Designing a minibinder for a RimI-like enzyme

How can a small protein grip a surface that mixes charged side chains with nonpolar patches and exposed backbone? Buried charges and peptide groups need partners to replace water, while nonpolar patches need a close fit. That is the problem posed by a site on the ribosomal protein S18 acetylase RimI-like enzyme from Thermosporothrix. All structures and binding effects here are computed rather than measured.

Target sequence: MEPFAVGSTVRRAAGSAEQASCLTIALSLPDFFTREAVEGAMRLDLARHETFVAEREGQIVGFLVARRKSQALAEILWLAVSEAFQRQGIGSMLMMTFLASCRRQGVRLIEVKTLAPLANGDNYQPTRAFYEAHHFECLEIIDPFPGWMPGNPCAIYVRTVDMPQQEARH

Starting binder, 63 residues: MRRYILYFQHAEDLSPSKYREYQRIMEEYIREMERVPDSDGESQEEIYRRYYRRIFRVFYEEE

In silico complex, binder last:
């Protein structure tokens, strides 16, 4: 038994069976993903872009889909963790594996879009907190964002792939 | 409570003509949604589905 890896690993998805498992996770999160978005844009993004999956006891329990926007910039398109496995470090494992891949590919900046705070409250505070805990900072809020309904402001979060290091070299 | 956010994040990838088509469709969607009471979730969902499919075609069909 490895203490750190007890029950969970992260790897690249290899094929359509794993893509289908990712879609099943997303369909189980209707507060965040409509069936139309899962069966439409998400399905195509899973087939066309790099996907990392988290696996626990032979089951896929979370995933991260990302695309390259330029030589230096990657975007996280989709990130989801099965409700039963949330708050157990799965999202962080996905993020760390994605960051390591970005370093190997020479990516320097990462972008992700999510809902900005609504005056009357929203269900995305934990999502924003997750990205902020991973050292993303909100670059800009756009409303209306193309493809989003007005009144649902889009927060564009960014971070560098490498974090600042204390006394990294002298 | 469900949010009817259209999840299209790649508008910057559209050609100018496709971007104008997307804008026309989004304007129609906004107008239709404004005519429906907040309490009428069934109509809101039907409008969302129709417009999602139309905008999806602008973003993802024909290359």
């Amino acid at each position: 038994m490895e203490p750190f890896a007890v029950g969970s690993t992260v790897r690249r998805a290899a094929g359509s069976a794993e893509q289908a498992s990712c879609l099943t996770i997303a369909l189980s999160l209707p507060d965040f993903f409509t069936r139309e978005a899962v069966e439409g844009a998400m399905r195509l993004d899973l087939a066309r872009h790099e996907t990392f999956v988290a696996e626990r006891e032979g089951q896929i329990v979370g995933f991260l889909v990302a695309r390259r926007k330029s030589q230096a910039l990657a975007e996280i398109l989709w990130l989801a963790v099965s409700e039963a496995f949330q708050r157990q470090g799965i999202g962080s494992m996905l993020m760390m594996t994605f960051l390591a891949s970005c370093r190997r590919q020479g990516v320097r900046l990462i972008e992700v879009k999510t809902l900005a705070p609504l005056a009357n409250g929203d269900n995305y505070q934990p999502t924003r907190a997750f990205y902020e805990a991973h050292h993303f900072e909100c670059l800009e809020i756009i409303d209306p964002f193309p493809g989003w309904m007005p009144g649902n402001p889009c927060a564009i979060y960014v971070r560098t792939v490498d974090m600042p290091q204390q006394e990294a070299r002298h | 409570m469900r949010r009817y956010i259209l999840y299209f994040q790649h508008a910057e990838d559209l050609s100018p003509s496709k971007y104008r088509e997307y804008q026309r469709i989004m304007e129609e969607y906004i107008r239709e949604m404004e005519r429906v009471p907040d309490s009428d979730g069934e109509s809101q969902e039907e409008i969302y589905r129709r417009y999602y499919r139309r905008i999806f075609r602008v973003f993802y069909e024909e290359e």

Each step applies its swaps to the best design so far. Swaps always name binder residues, and target residues are marked as such.

1. Q: What does Tyr19Glu/Met33Asn do to binding? A: It is predicted to impair binding. In the binder's first helix, Tyr19 rests on target Pro146 and Met33 on target Met149. The variant cannot be placed reliably, but polar replacements plausibly suit these nonpolar partners poorly. The starting design stays.

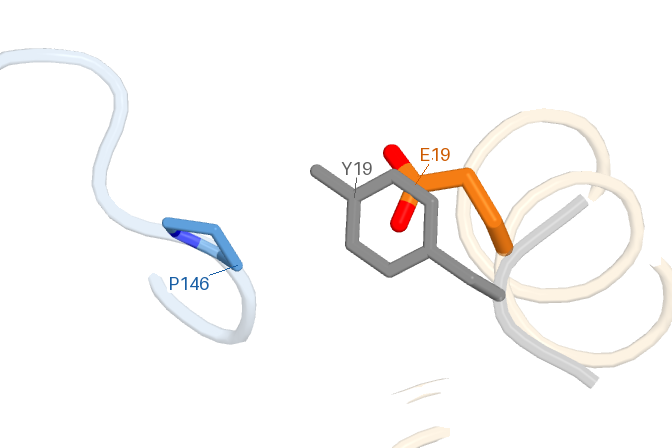
Tyr19Glu overlaid on the earlier pose near target Pro146, with the old side chain gray, the new one orange and the target blue. Here and below, any dashes link polar atoms that lie close in one sampled model; the description keeps to bonds found in a majority of the models.

2. Q: How does Tyr48Asp/Phe56Met affect binding strength? A: Predicted strength decreases. In the second helix, Tyr48 hydrogen-bonds to target Thr34 and touches target Glu36, while Phe56 covers target Gly40 and Leu44. No dependable pose emerges, so repulsion between Asp48 and target Glu36 is only a possibility. Neither swap is kept.

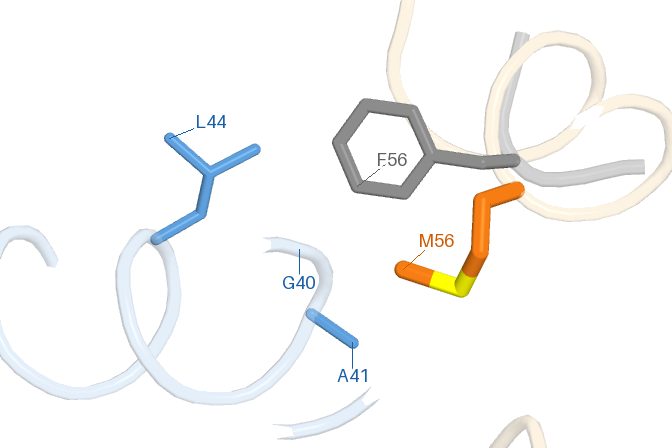
Phe56Met overlaid on the earlier pose, with target Gly40, Ala41 and Leu44.

3. Q: Is binding preserved, improved or reduced following Glu45Arg/Phe56Leu? A: Greatly improved, in the prediction. Leu56 contacts target Ala41 as well as Gly40 and Leu44, and binder Tyr60 gains a hydrogen bond to target Asp45. Leucine may fit this helix face better than a rigid ring. Position 45 makes no lasting contact before or after, though its charge reversal could contribute. Both swaps carry forward.

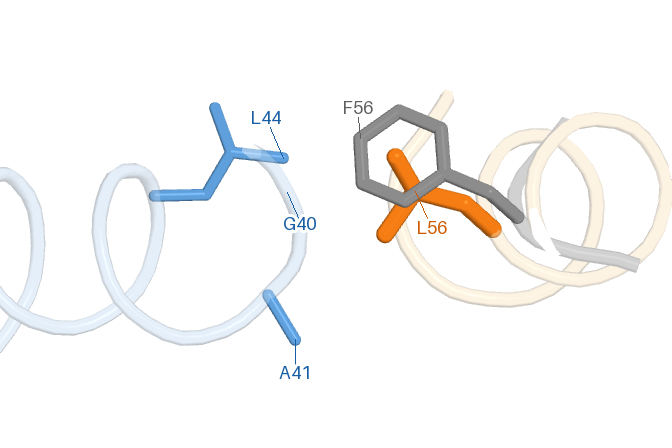
Phe56Leu beside target Gly40, Ala41 and Leu44.

4. Q: Is Ile5Trp/Tyr7Val a neutral change for binding? A: No, it is predicted to be detrimental. In the binder's N-terminal loop, Trp5 adds contacts with target Met149 and Asn152, but Val7 loses tyrosine's contact with target Trp78. Binder Arg3 also loses its hydrogen bond to target Gly151. The added packing apparently fails to compensate, and the pair is dropped.

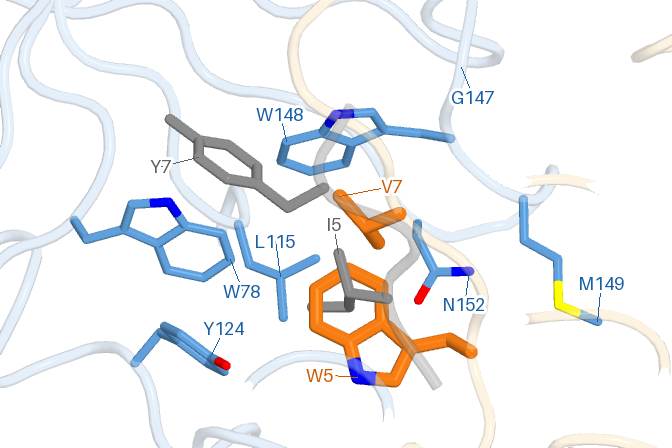
Ile5Trp/Tyr7Val among target Trp78, Trp148, Met149 and Asn152.

5. Q: Is Leu6Glu/Arg49Lys enhancing, neutral or detrimental for affinity? A: Strongly detrimental, as modelled. Leu6 grazes target Gly147 and Trp148, whereas Glu6 lies against target Thr34. Lys49 still touches target Glu36 but lacks arginine's salt bridge, so equal charge does not guarantee equal pairing. Either a shifted loop or the lost bridge could be responsible. Both swaps are discarded.

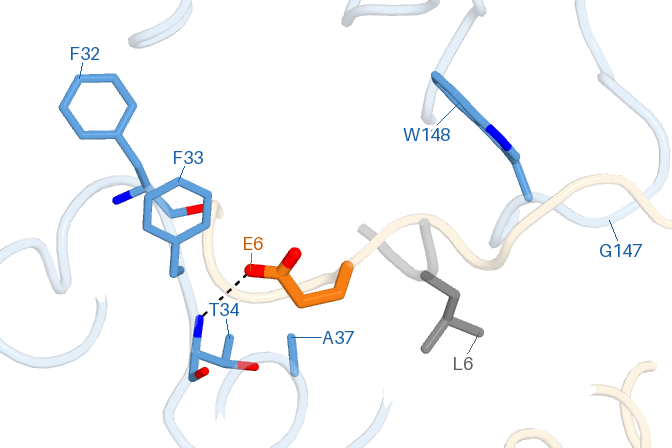
Leu6Glu with target Thr34, Gly147 and Trp148.

6. Q: What does Gln9Met/Arg49Met do to binding? A: It severely impairs predicted binding. Gln9 hydrogen-bonds to target Arg67, and Arg49 pairs with target Glu36. Methionine is a poor substitute in either polar role, which may explain why the variant finds no convincing pose. It is set aside.

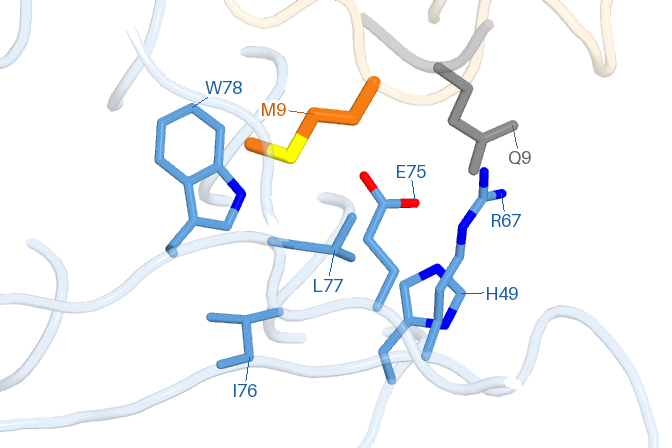
Gln9Met near target Arg67, Leu77 and Trp78.

7. Q: What is the impact of Ile5Phe/Leu6Val/Ile30Tyr on binding strength? A: Computed strength decreases. Position 5 leaves target Leu115, Tyr124 and Trp148 for target Thr34. Val6 meets target Trp148, and Tyr30 keeps isoleucine's contact with target Pro150. The rearranged loop may be the cost, though no swap is isolated. None is kept.

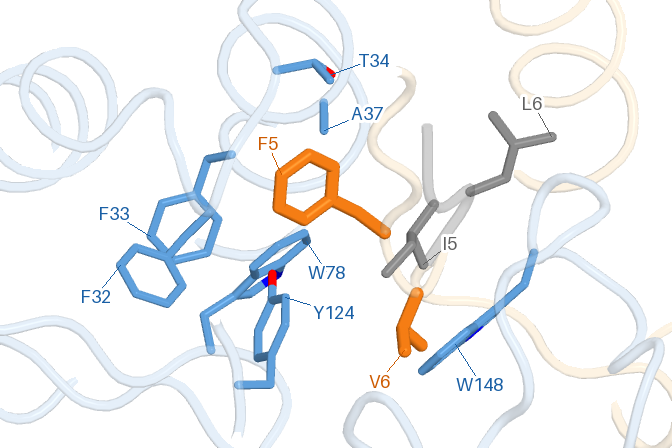
Ile5Phe/Leu6Val with target Thr34, Tyr124 and Trp148.

8. Q: Does Tyr7Met/Gln9His/His10Gly preserve, improve or reduce binding? A: It improves predicted binding. Met7 retains target Trp148 but gives up Trp78. Position 9 trades target Arg67 for Trp78 and Leu77, hydrogen-bonding to the latter's backbone, and Gly10 loses histidine's contact with target Phe145. Binder Leu6 and Phe8 gain backbone-to-backbone hydrogen bonds with target Met149 and Gly147, respectively, perhaps because a more flexible loop aligns better. All three swaps carry forward.

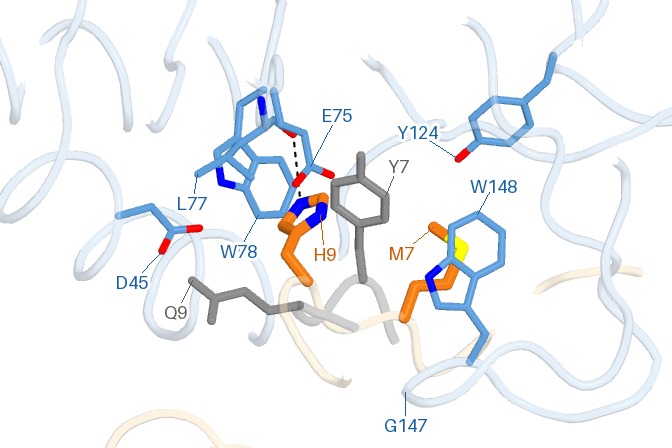
Tyr7Met/Gln9His beside target Leu77, Trp78 and Trp148.

9. Q: Is Ile5Val/Ile30Met/Leu56Phe neutral as far as binding goes? A: No, it is predicted to be highly detrimental. Positions 5 and 30 keep their target partners, Asn152 and Pro150. Phe56, however, loses target Ala41, and binder Tyr60 loses its hold on target Asp45. This reverses gains from step 3, suggesting that the ring fits poorly. The variant is dropped.

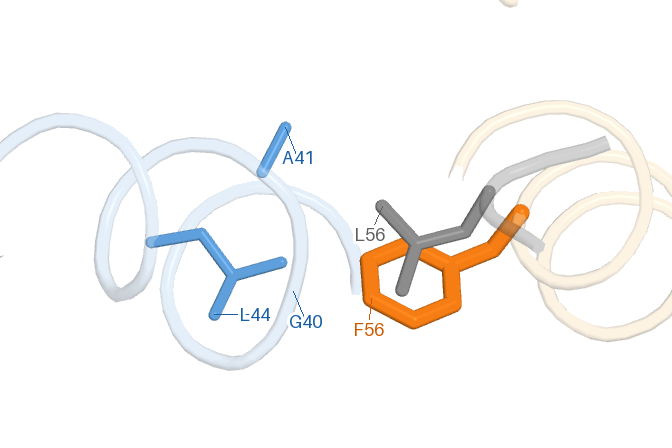
Leu56Phe against target Gly40, Ala41 and Leu44.

10. Q: How would you classify Tyr22Met/Ile30Met for affinity: enhancing, neutral or detrimental? A: Enhancing, as computed. Met22 stays against target Gly147 without tyrosine's hydrogen bond, while Met30 reaches target Met149 in addition to Pro150. Binder His9 moves from target Leu77 to target Lys113 and Trp148, hydrogen-bonding to the tryptophan. Flexible nonpolar chains may mould well to this target loop. Both swaps join the best design so far.

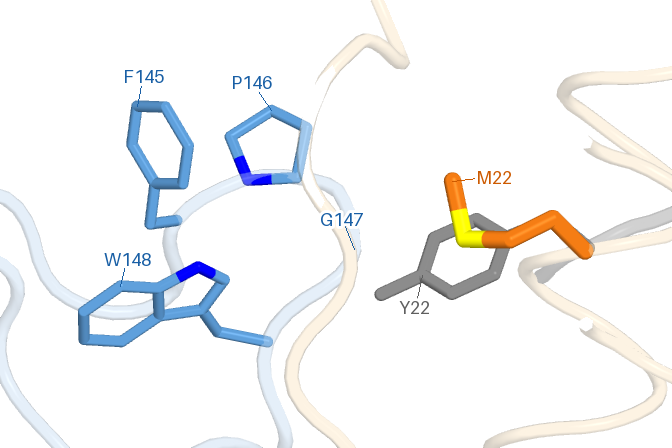
Tyr22Met near target Pro146, Gly147 and Trp148.

11. Q: What does Asp13Glu/Tyr52Val do to binding? A: It is expected to impair binding greatly. Asp13 forms a salt bridge with target Arg67. Tyr52 lies across target Glu36 and Ala37 and hydrogen-bonds to the backbone of target Ala41. The variant's placement is uncertain, but valine lacks that reach and hydroxyl, and the longer glutamate may misalign the bridge. Neither is kept.

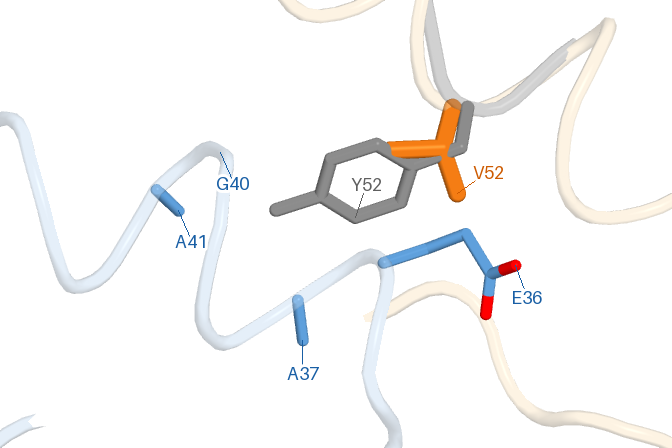
Tyr52Val with target Glu36, Ala37 and Ala41.

12. Q: How does Ile5Ala/Ser43Thr/Arg50Lys affect binding strength? A: Predicted strength is essentially unaffected. Ile5 rests on target Asn152, whereas Ala5 only brushes it and target Met149. Positions 43 and 50 have no stable target partner in either form. Isoleucine's packing seems dispensable, but with no gain, the best design so far stands.

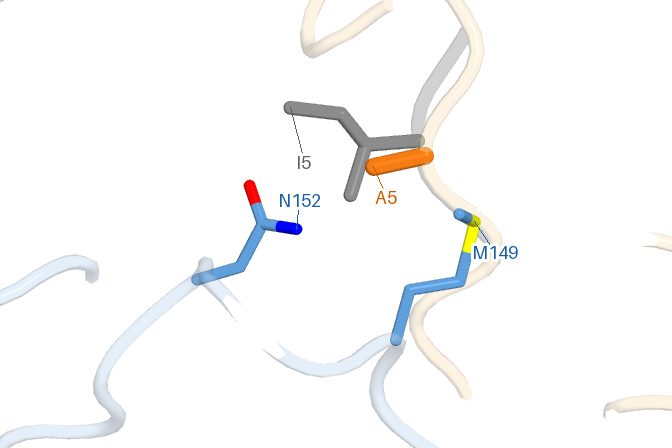
Ile5Ala near target Met149 and Asn152.

13. Q: Is binding preserved, improved or reduced following Tyr29Lys/Tyr52Trp? A: Sharply reduced, in the prediction, and no trustworthy pose remains. Tyr29 had covered target Met149, an unpromising partner for charged lysine. Trp52 is aromatic, but bulkier than tyrosine and without the hydroxyl for bonding to target Ala41. Either change could be at fault, and both are discarded.

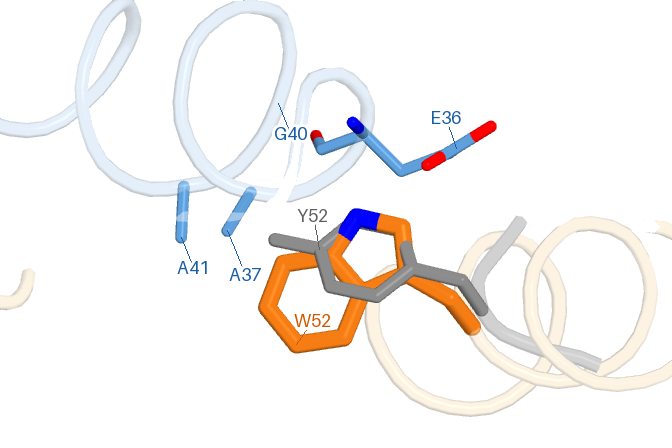
Tyr52Trp overlaid on the earlier pose, with target Glu36, Ala37 and Ala41.

14. Q: Is Ile5Ala/Ser43Thr/Glu61Leu a neutral change for binding? A: Yes, roughly neutral as modelled. Position 5 exchanges target Asn152 for Met149, and positions 43 and 61 make no persistent contact before or after. One small contact seems to stand in for another. The swaps are not adopted.

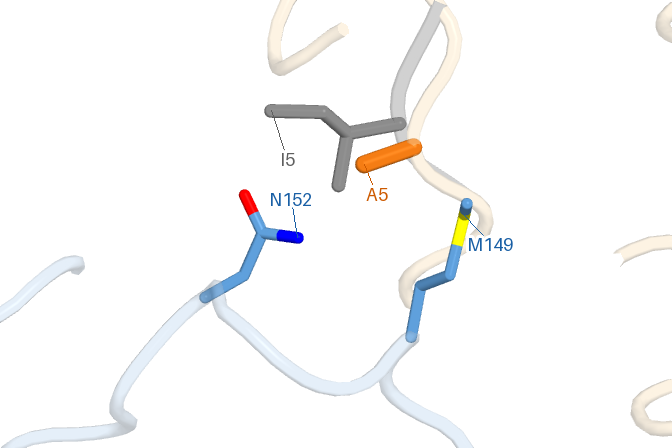
Ile5Ala beside target Met149 and Asn152.

15. Q: Is Arg45Ala/Tyr60Phe enhancing, neutral or detrimental for affinity? A: Detrimental to predicted affinity. Arg45 by now forms a salt bridge with target Glu36, despite lying near positively charged target Arg35, and alanine engages neither. Phe60 still touches target Ala41, Leu44 and Arg48 but loses the hydrogen bonds to target Asp45 and Arg48. The missing polar links probably matter, so the pair is dropped.

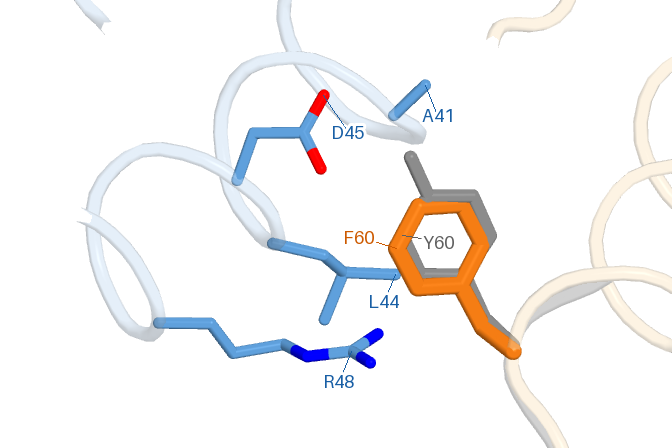
Tyr60Phe with target Ala41, Leu44, Asp45 and Arg48.

16. Q: What does Arg3Lys/Ile5Leu do to binding? A: It leaves computed binding about the same. Arg3 only skims target Thr34, so little seems lost when Lys3 finds no regular partner. Leu5 meets target Asn152 as isoleucine does. The best design so far is retained.

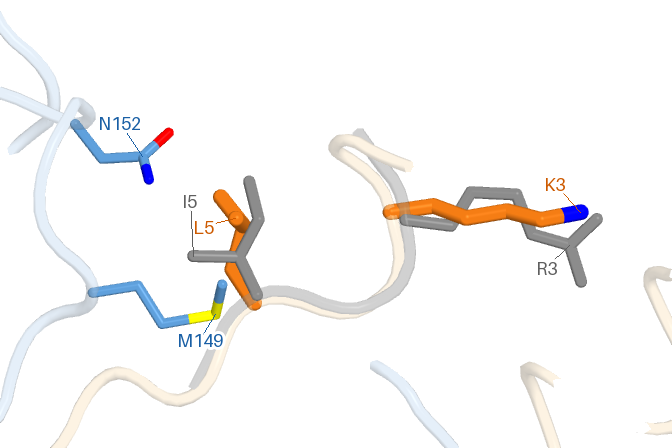
Arg3Lys/Ile5Leu with target Met149 and Asn152.

17. Q: What is the impact of Arg2Tyr/Met7Trp on binding strength? A: Predicted strength falls steeply. Arg2 touches target Leu118 and hydrogen-bonds to target Gly151 and Asn152, whereas Tyr2 simply leans on target Met149. Trp7 keeps target Trp148 and adds Leu115, but binder Leu6 and His9 lose their hydrogen bonds to the target. Extra bulk appears a poor trade for this network. Neither swap is kept.

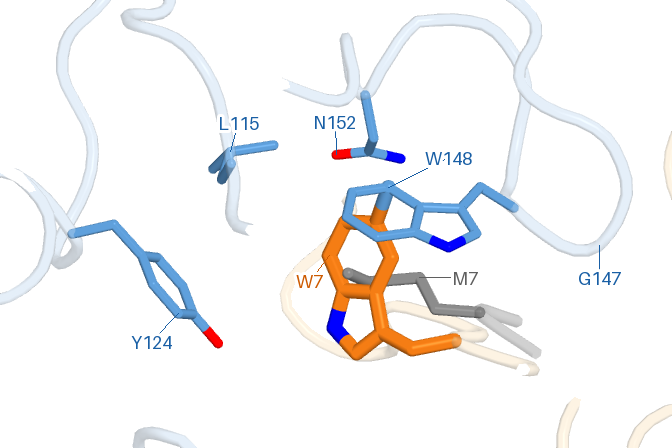
Met7Trp among target Leu115, Tyr124 and Trp148.

The overall best design comes from step 10 and is predicted to bind far better than the start. It carries Tyr7Met/Gln9His/His10Gly/Tyr22Met/Ile30Met/Glu45Arg/Phe56Leu.

Final sequence: MRRYILMFHGAEDLSPSKYREMQRIMEEYMREMERVPDSDGESQREIYRRYYRRILRVFYEEE

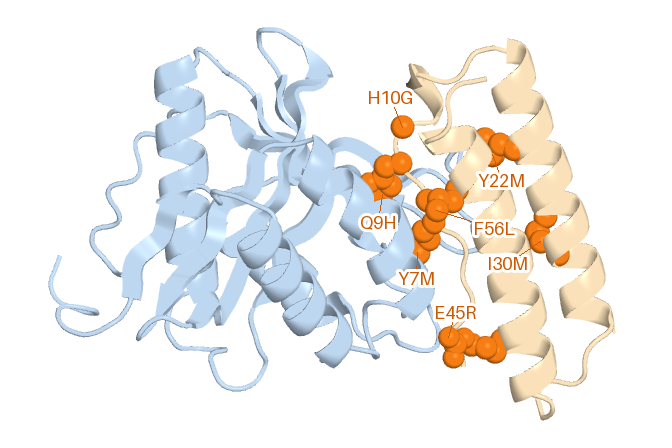
The final complex, with the target pale blue, the binder pale orange and side chains that differ from the start as orange spheres.

What does this target want from a binder? Because the swaps come in groups, single-position preferences are inferences. Along the target helix from Glu36 to Arg48, the predictions favor leucine at binder position 56, flanked by tyrosines at 48, 52 and 60 that both pack and hydrogen-bond. Binder arginines at 45 and 49 face target Glu36.

Against the target loop from Pro146 to Asn152, they favor nonpolar surfaces from binder Tyr19, Tyr29 and methionines at 7, 22, 26 and 30. Hydrogen bonds come from binder Arg2, His9 and the backbone at 6 and 8, perhaps helped by glycine at 10. Acidic binder residues 12 and 13 complement target Arg67 and Lys69.

Binder position 5 tolerates alanine or leucine, and positions 3, 43, 50 and 61 accept the swaps tried. The predictions disfavor designs that put aromatic bulk at 2, 5 or 56 or tryptophan at 7, place charges against the target loop's nonpolar residues, or replace the second helix's hydrogen-bonding tyrosines.